Tuning an antibody Fv against a bacterial DUF1214 protein

The target is a DUF1214 domain-containing protein from bacteria, and the sequence used may be just one domain of it.

Target sequence: MLFINVTPEHNDGTTPHRLRVADVPVDGFWSISVYNAEGYFEANPHGGYSLNNLTPQPEPDAAVQIVFGASSSQPNWRHIAPGWNDTVRLYLPRAEVLEGLWRFPPATPVES

Starting design: VH: EVQLQESGPSLVKPSQTLSLTCSVTGDSITSVAWSWIRKFPGNKLEYMGYIYNSGNTDYHPSLKSRISITRDTSKNQYYLQLNSVTTEDTATYYCASAAGRVWGAGTTVTVSS VL: DIVLTQSPATLSVTPGDSVSLSCRASQSIGNYLHWYQQKSHESPRLLIKYATESMSGIPSRFSGSGSGTDFTLSINSVETEDFGMYFCQQVRSFPFTFGGGTKLEIK

Co-folded model of the target and the binder:
């Protein structure tokens, strides 16, 4: 299992972000968790701390869009707080991950 | 141009710990994943494990109880530690990029009384 | 663990001959196979990545083919500098196992 922690540049807790990921090159699965600046889940009425994709990947993957902040009613919504960061976990990664030829996409600010 | 160089002892006694250093030049060790691979007498190659650019590691199941791969990013070096060695650990040890694009020259380690 | 079986164990050839080296995987590995050359007293040299992709600087007489479980390294018109060991490695699933090698020797 590999851990990749990302602290977005605009992690003020009020700027929404999103990412889209497909065809994750793992034989296992992947997960993403969102933490506050202190490294804990930030309590809130709606949760939205962690997401995973328990799909073994022998076939082309369906894309997953993940939304950080904004409305908690959005699919795959993750809660963000000031100073937030995310950790991606990759289980049984393939060689292209190890060589840096493929990277899990970072969350990017929503402009519109 | 990326270059890798192994360093460490050529002779280790049984039950001791084997410690090797890989010095990397021409690239940062945080850019890709880096591995240790050994070649036994008789030309058998074994992929021992790797350290990912985040610092996470994965180890061959047969070595998991006694292997450690670590790094010092300020020195651009990564390390192999293999505990409780036996004569079966006699091999040429290579550091290499995780997918095998770049290899060190190799260092032969003999485990003997 | 995925087992790679290389054949033949030894090829004795005259310079100018063309040869094929076989690597077979115990289960499908897609195109996740690398080929290496190792000459005496040298470290392995990556020739072909992902079954068919030649590395920069590798002579065009080397080519890789195959997918799934059956893979071939071809050397057209062997040169004296080509003698040595050839290994395949699967890079599909950790641990990234190697084949037992094929020795290419002059005869």
């Amino acid at each position: 299992m590999l851990f990749i922690n990302v602290t977005p540049e605009h992690n003020d807790g009020t700027t929404p972000h999103r990412l889209r990921v497909a065809d994750v090159p793992v034989d296992g699965f992947w997960s993403i968790s969102v933490y506050n600046a202190e490294g804990y889940f930030e309590a809130n009425p709606h949760g939205g701390y962690s997401l995973n994709n328990l799909t073994p990947q022998p076939e082309p993957d369906a894309a997953v869009q993940i939304v950080f902040g904004a409305s908690s009613s959005q699919p795959n919504w993750r809660h963000i707080a000031p100073g937030w960061n995310d950790t991606v976990r990759l289980y049984l990664p393939r060689a292209e991950v190890l060589e840096g030829l493929w990277r899990f996409p970072p969350a990017t600010p929503v402009e519109s | 141009e990326v270059q890798l160089q192994e360093s460490g002892p050529s002779l280790v006694k049984p039950s001791q710990t084997l410690s090797l250093t890989c010095s990397v030049t021409g690239d940062s060790i945080t850019s890709v994943a880096w591995s240790w691979i050994r070649k036994f007498p008789g030309n058998k190659l074994e992929y021992m494990g790797y350290i990912y650019n985040s610092g996470n590691t994965d180890y061959h199941p047969s070595l998991k109880s006694r292997i450690s791969i670590t790094r010092d990013t300020s020195k651009n070096q990564y390390y192999l530690q293999l505990n409780s060695v036996t004569t079966e650990d006699t091999a040429t040890y290579y550091c290499a990029s995780a997918a095998g694009r770049v290899w060190g020259a190799g260092t032969t380690v003999t485990v003997s009384s | 663990d995925i087992v790679l079986t290389q054949s033949p164990a030894t090829l004795s050839v005259t310079p100018g001959d063309s040869v094929s080296l076989s690597c077979r995987a115990s289960q499908s590995i897609g195109n996740y196979l690398h080929w290496y050359q190792q000459k005496s007293h040298e470290s392995p040299r990556l020739l072909i990545k992902y079954a068919t992709e030649s590395m920069s600087g590798i002579p065009s007489r080397f080519s890789g083919s195959g997918s799934g479980t059956d893979f071939t390294l071809s050397i057209n018109s062997v040169e004296t500098e080509d003698f040595g060991m050839y290994f395949c490695q699967q890079v599909r699933s950790f641990p990234f196992t190697f084949g037992g090698g094929t020795k290419l020797e002059i005869k």

The structures described here, and every gain, loss or tie, are computational estimates rather than measurements. Residues are numbered sequentially along each chain, not by an antibody scheme. Binder residues always carry VH or VL; the rest belong to the target.

The starting Fv sits over a short helical stretch of the target. VH Ala33, VH Tyr50, VH Tyr52, VH Ala98 and VL Phe96 surround Leu98, while VH Val32 and VH Ala99 meet Glu99. On one side, CDR-H2 reaches the target's N-terminal strand at Leu2 and Phe3. On the other, VL Tyr32 hydrogen-bonds to Glu96, and VL Arg92 and VL Ser93 engage Asp27.

What does VH Val32Ile + VH Ala99Val do to the starting design?

Result: The modelled interface improves, and both mutations carry forward. VH Ile32, in CDR-H1, still rests against Glu99. VH Val99, in CDR-H3, trades a backbone hydrogen bond to Glu99 for packing on Ala95, while Glu99 gains hydrogen bonds from VL His34 and VL Tyr50. The slightly larger hydrophobic side chains may fit the helix more snugly, though their separate effects are unknown.

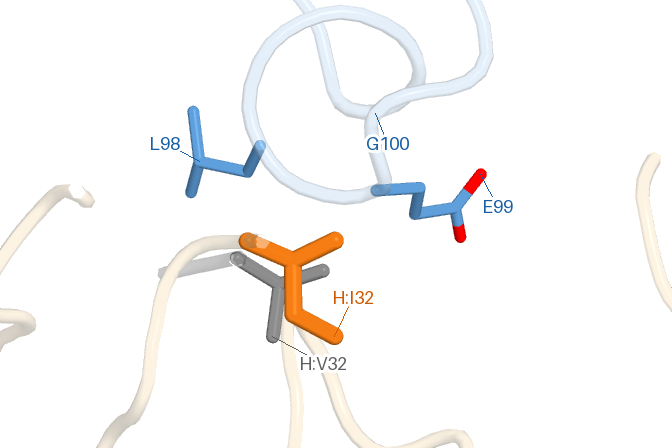
VH Val32Ile is shown near Leu98, Glu99 and Gly100, with the old side chain gray, the new one orange and target residues blue. The close-ups each come from a single predicted structure, whose polar contacts are dashed; the discussion ignores those that don't recur across predictions.

How does VH Ala33Leu + VL Phe96Tyr compare with that design?

Result: Predicted affinity is essentially unchanged, so neither mutation is kept. VH Leu33 still touches Leu98 but loses the backbone hydrogen bond to it, and VL Tyr96 only grazes Pro93, Ala95 and Leu98. Contacts with Phe3 and Ala95 also lapse elsewhere, and nothing obvious explains why these losses cost so little.

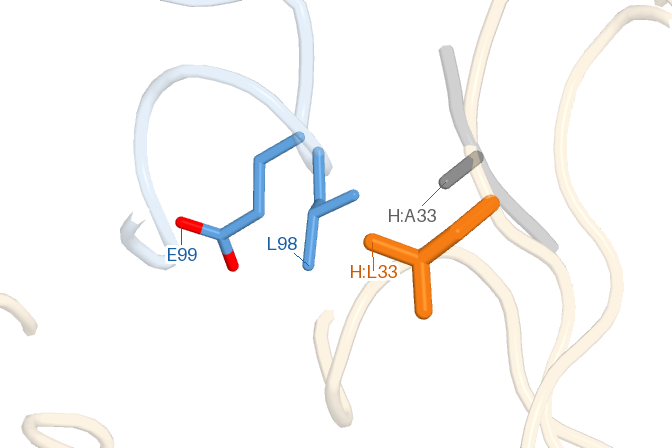
VH Ala33Leu is shown beside Leu98 and Glu99.

What happens with VL Tyr50Arg + VL Arg92Ser?

Result: Predicted affinity falls sharply, and no reliable binding pose emerges. In the best design so far, VL Tyr50 in CDR-L2 hydrogen-bonds to Glu99 and lies against Leu101, and VL Arg92 in CDR-L3 forms a salt bridge with Asp27. Serine cannot supply that charge, and arginine lacks tyrosine's flat ring; either loss could be responsible.

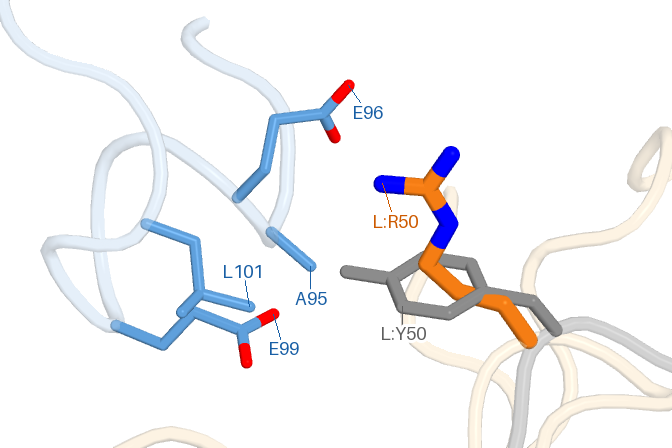
VL Tyr50Arg is shown with Ala95, Glu96, Glu99 and Leu101.

What is the effect of VH Tyr52Ser + VL Phe96Leu?

Result: The modelled interface deteriorates severely, leaving no dependable pose. VH Tyr52 had covered Leu2, Ile4 and Val97, and VL Phe96 had pressed on Leu98. Removing both rings probably leaves too little nonpolar surface to meet this hydrophobic patch.

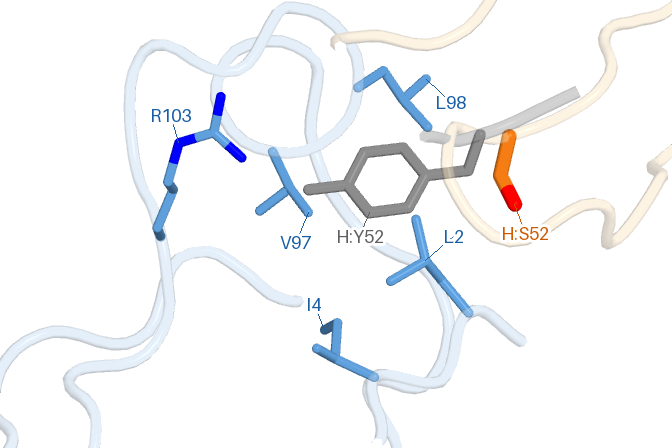
VH Tyr52Ser is shown among Leu2, Ile4, Val97 and Leu98.

How does VH Arg101Lys + VL Arg92Tyr fare?

Result: This pair is expected to hurt greatly, and the complex cannot be placed with confidence. VH Arg101 had only brushed Glu99, and lysine preserves its charge. Tyrosine at VL 92 gives up the salt bridge to Asp27, making it the likelier cause, although it is not tested alone.

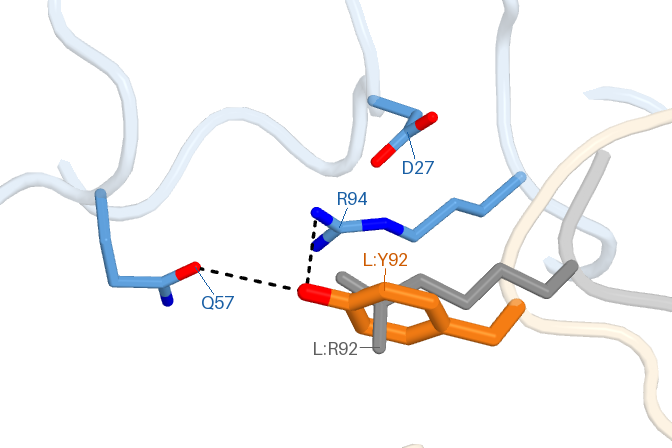
VL Arg92Tyr is shown near Asp27, Gln57 and Arg94.

What follows from VH Tyr50Phe + VL Tyr32Phe?

Result: Predicted affinity falls, and the pair is set aside. Each mutation removes a hydroxyl. VH Phe50 still packs against Leu98, but VL Phe32 loses the hydrogen bond to Glu96 and the contact with Arg94. CDR-H2 also shifts, with VH Asn53 replacing VH Asn56 at the Phe3 backbone. The missing bond to Glu96 is a plausible cost.

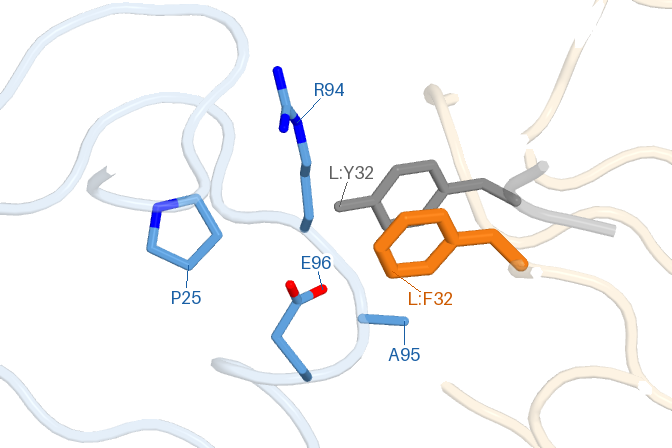
VL Tyr32Phe is shown with Arg94, Ala95 and Glu96.

What does the model make of VL Tyr32Arg + VL Ser93Lys?

Result: The modelled interface deteriorates badly, with no credible pose. VL Tyr32 had lain across Arg94 and Glu96, and VL Ser93 had hydrogen-bonded to Asp27. Positive charges might seem suited to those acidic residues, but Arg94 is close by and may repel them, and the tyrosine ring is gone as well.

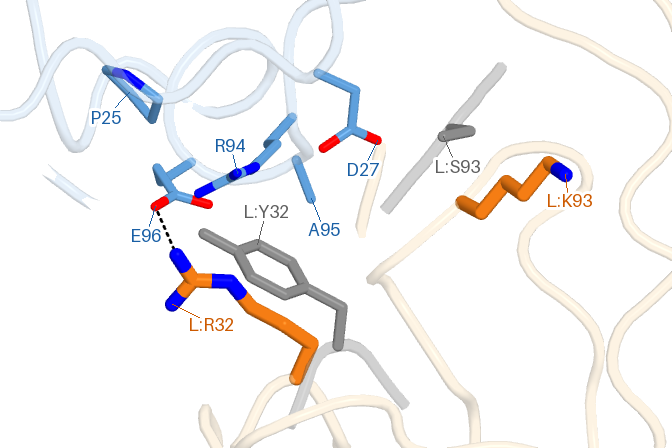
VL Tyr32Arg and VL Ser93Lys are shown near Asp27, Arg94 and Glu96.

Where does VH Tyr50Met + VL Ser93Asn lead?

Result: Predicted affinity rises, making this the best design so far. VH Met50 keeps the packing on Leu98, while VL Asn93 gives up serine's hydrogen bond and only skims Asp27. In CDR-H2, VH Tyr52 gains Met1 and Pro93, and VH Asn53 gains Leu2 as VH Asn56 withdraws. Flexible methionine may fit Leu98 better than a rigid ring. The loop shift alone is unlikely to explain the gain, since a similar shift accompanied the less successful VH Phe50 design.

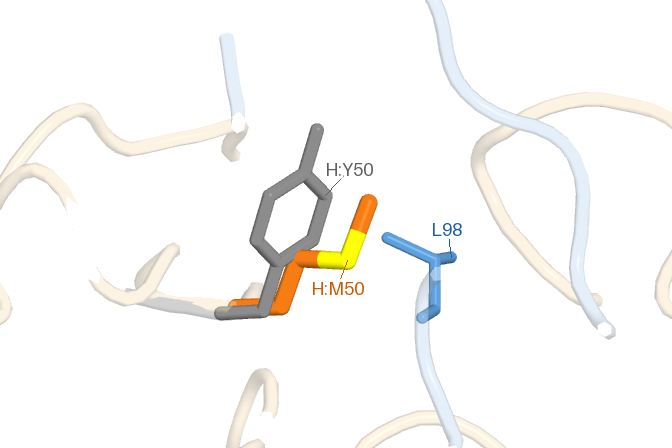
VH Tyr50Met is shown beside Leu98, with the old binder overlaid on the new pose.

What comes of VH Ser54Asp + VL Asn93Ser?

Result: The pair is expected to hurt and is not kept. VH Asp54 stays against Phe3 but lacks serine's hydrogen bond to the Met1 backbone, and VH Tyr52 loses Leu2. Restoring serine at VL 93 does not restore its bond to Asp27. Either mutation could account for the decline.

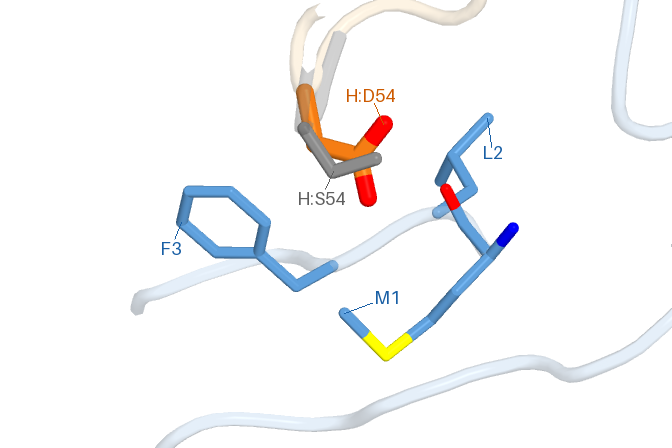
VH Ser54Asp is shown with Met1, Leu2 and Phe3.

How does the design respond to VH Ile32Val + VL Tyr32Trp?

Result: Predicted affinity falls steeply, and the pose becomes uncertain. VH Ile32 had touched Glu99, while VL Tyr32 had spanned Arg94, Ala95 and Glu96. Valine was compatible with a pose in the starting design, so suspicion falls on tryptophan, which is bulkier and lacks the hydroxyl that bonded to Glu96.

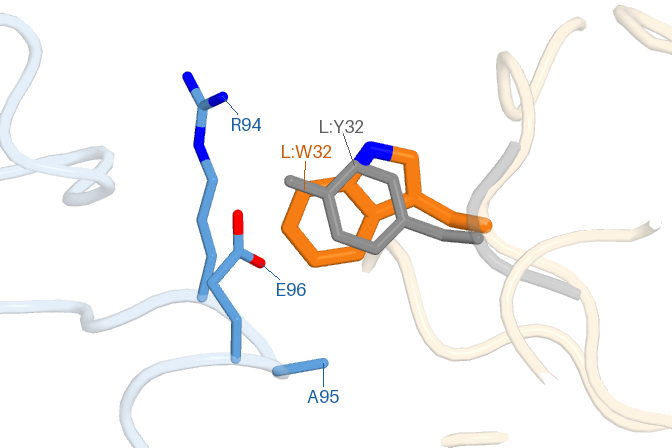
VL Tyr32Trp is overlaid on the earlier pose near Arg94, Ala95 and Glu96.

What about VH Ile32Thr + VH Asn53Arg?

Result: The modelled interface deteriorates greatly, and no trustworthy pose remains. Threonine offers less nonpolar surface to Glu99 than isoleucine did. VH Asn53 had nestled against Leu2 and hydrogen-bonded to the Phe3 backbone, a close approach that a long, charged arginine may be unable to make.

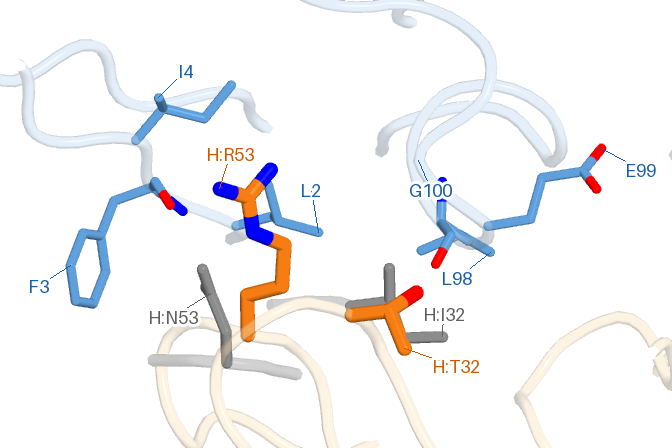
VH Asn53Arg and VH Ile32Thr are overlaid on the earlier pose near Leu2, Phe3 and Glu99.

What changes with VH Ile32Val + VH Asn53Ile?

Result: A large fall in affinity is predicted. VH Val32 still meets Glu99, but VH Ile53 hardly reaches Leu2, and its side chain cannot hydrogen-bond to Phe3. VH Ser54 switches from the Met1 backbone to that of Phe3, and VH Asn56 bonds to Met1. These substitutes apparently fail to compensate, though the smaller valine may share the blame.

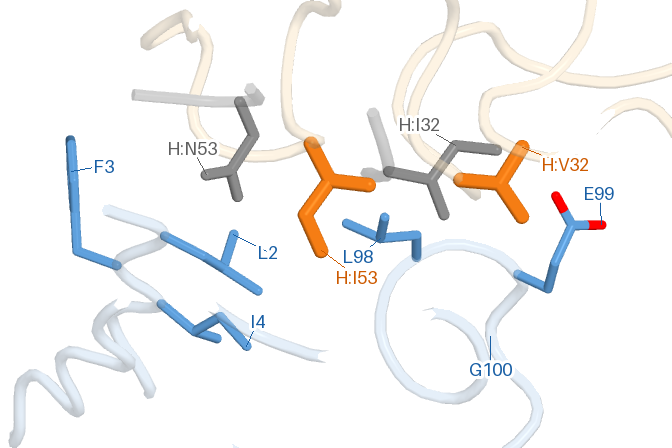
VH Ile32Val and VH Asn53Ile are shown with Leu2, Phe3 and Glu99.

What does VH Ser54Asp + VL Phe96Tyr produce?

Result: The modelled interface improves, and both mutations join the best design so far. VH Asp54 now keeps the hydrogen bond to the Met1 backbone and packs on Met1 and Phe3, while VL Tyr96 holds Leu98. Glu99 loses VL Tyr50 but gains hydrogen bonds from VH Ser97 and the VH Val99 backbone. Each mutation appeared earlier in a pair that brought no gain, so their value seems to depend on the accompanying changes.

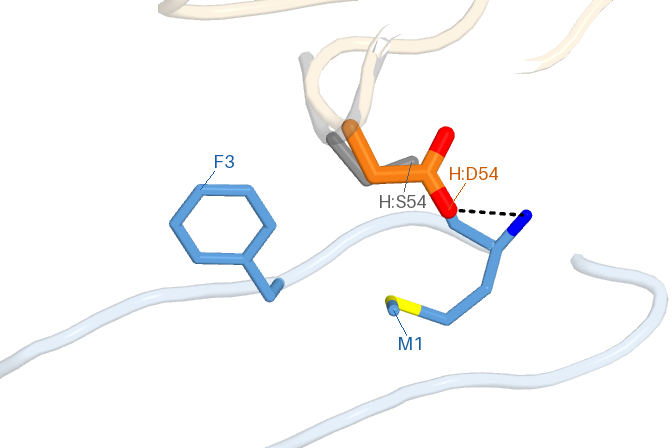
VH Ser54Asp is shown against Met1 and Phe3.

How does VH Ala33Trp + VL Tyr50Arg turn out?

Result: These mutations are expected to hurt severely, and the model finds no convincing pose. VH Ala33 had sat close enough to Leu98 for a backbone hydrogen bond. Leucine was tolerated there, but tryptophan may be too large. Arginine at VL 50 also removes a tyrosine that packed on Ala95 and Glu96 and bonded to the Glu96 backbone.

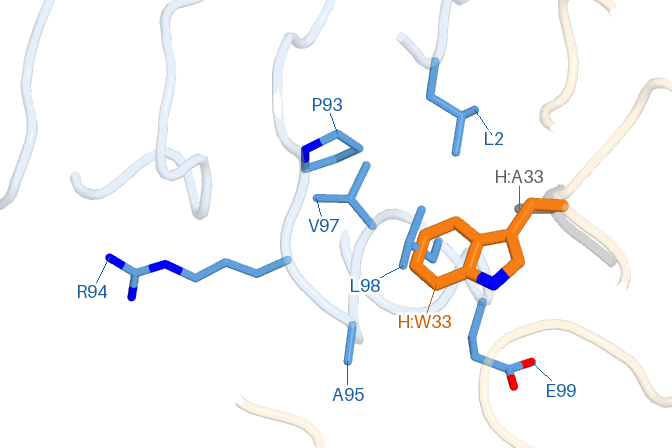
VH Ala33Trp is overlaid on the earlier pose near Pro93, Val97 and Leu98.

What is predicted for VH Tyr52Phe + VH Ser97Gln?

Result: Predicted affinity falls a long way, with no well-defined pose. VH Tyr52 had contacted Met1, Pro93 and Leu98, and VH Ser97 had hydrogen-bonded to Glu99. Phenylalanine retains the ring, so the longer glutamine crowding Glu99 is a reasonable guess, but the missing hydroxyl could matter too.

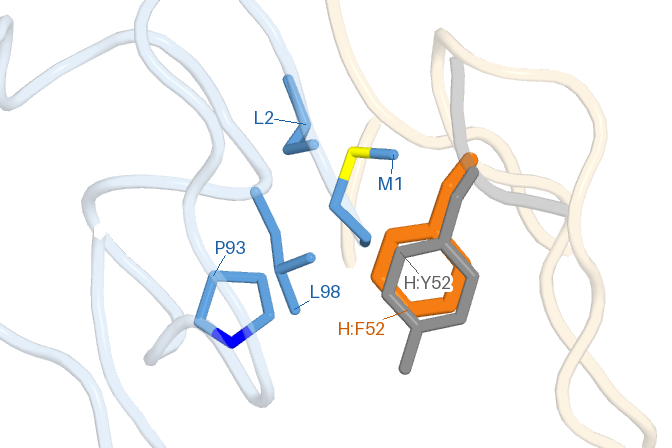
VH Tyr52Phe is overlaid on the earlier pose with Met1, Leu2, Pro93 and Leu98.

What happens under VH Gly100Lys + VL Arg92Gln?

Result: The modelled interface deteriorates drastically and offers no reliable pose. VH Gly100 had bonded to Glu99 through its backbone, and adding a side chain may distort that part of CDR-H3. Neutral glutamine at VL 92 would ease any repulsion from Arg94, but it forfeits the salt bridge with Asp27.

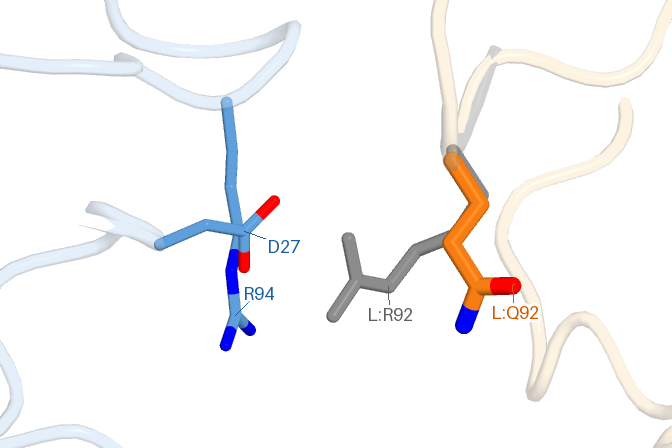
VL Arg92Gln is overlaid on the earlier pose between Asp27 and Arg94.

How does VH Met50Tyr + VL Ile29Val compare?

Result: Predicted affinity falls markedly. The restored VH Tyr50 still packs on Leu98, and neither residue at VL 29 makes lasting contact with the target. VH Tyr52 regains Leu2, and VL Tyr50 loses Ala95. These small changes do not explain so large a drop, although it agrees with a preference for methionine at VH 50.

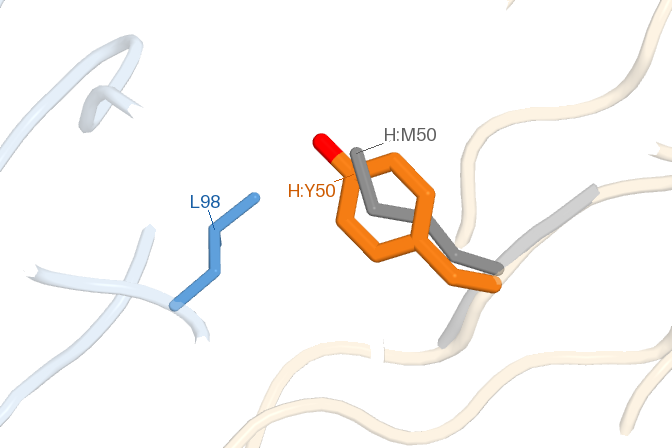
VH Met50Tyr is shown next to Leu98.

What results from VH Ile32His + VL Tyr32Asn?

Result: The pair is expected to hurt substantially. VH His32 touches Glu99 and Gly100, while VL Asn32 leaves the Arg94 to Glu96 stretch and hydrogen-bonds to Asp27. New hydrogen bonds also form to Arg94 and Ala95, but VH Ala33 and VH Met50 stop packing on Leu98. The added polar contacts seem a poor exchange for that hydrophobic packing.

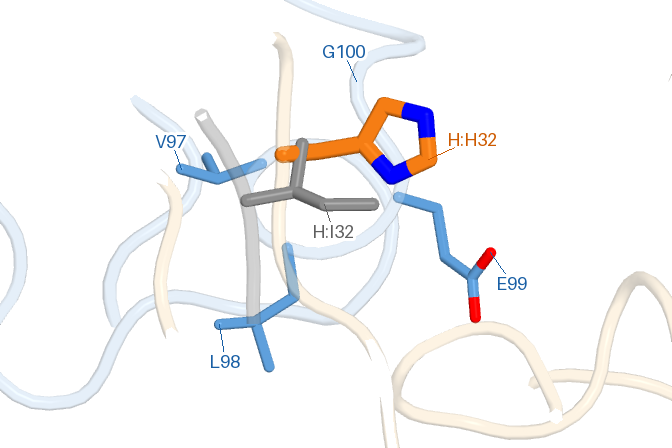
VH Ile32His is shown with Val97, Leu98, Glu99 and Gly100.

The best design overall carries VH Val32Ile + VH Tyr50Met + VH Ser54Asp + VH Ala99Val + VL Ser93Asn + VL Phe96Tyr. Its predicted affinity is far above that of the start, though confidence in the modelled interface is only moderate.

Final design: VH: EVQLQESGPSLVKPSQTLSLTCSVTGDSITSIAWSWIRKFPGNKLEYMGMIYNDGNTDYHPSLKSRISITRDTSKNQYYLQLNSVTTEDTATYYCASAVGRVWGAGTTVTVSS VL: DIVLTQSPATLSVTPGDSVSLSCRASQSIGNYLHWYQQKSHESPRLLIKYATESMSGIPSRFSGSGSGTDFTLSINSVETEDFGMYFCQQVRNFPYTFGGGTKLEIK

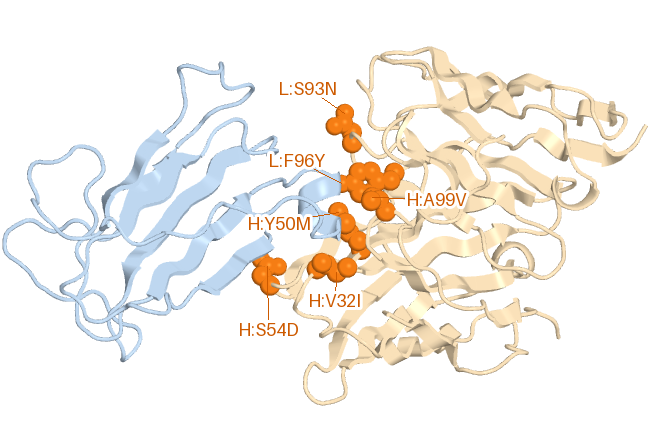
The whole final complex is shown with the target pale blue, the binder pale orange and the side chains that differ from the start as orange spheres.

What does this target want from a binder? The predictions favor a snug, largely nonpolar pocket for Leu98, built from small alanines at VH 33 and VH 98, flexible methionine at VH 50, and aromatic rings at VH 52 and VL 96. For Glu99 they favor isoleucine at VH 32 and valine at VH 99, together with hydrogen bonds from VH Ser97 and the CDR-H3 backbone, including VH Gly100, and a salt bridge from VH Arg101.

At the edges, the predictions favor short polar side chains, VH Asn53 and VH Asp54, that bond to the target's N-terminal backbone. They also favor tyrosines at VL 32 and VL 50 for packing and hydrogen bonding around Ala95 and Glu96, and arginine at VL 92 for Asp27.

They disfavor replacing those tyrosines, VH Tyr52, VH Asn53 or VL Arg92, and forcing bulky or positively charged side chains into close contacts. Because every design changes a pair of residues, these preferences are inferences from combinations rather than established effects of single mutations.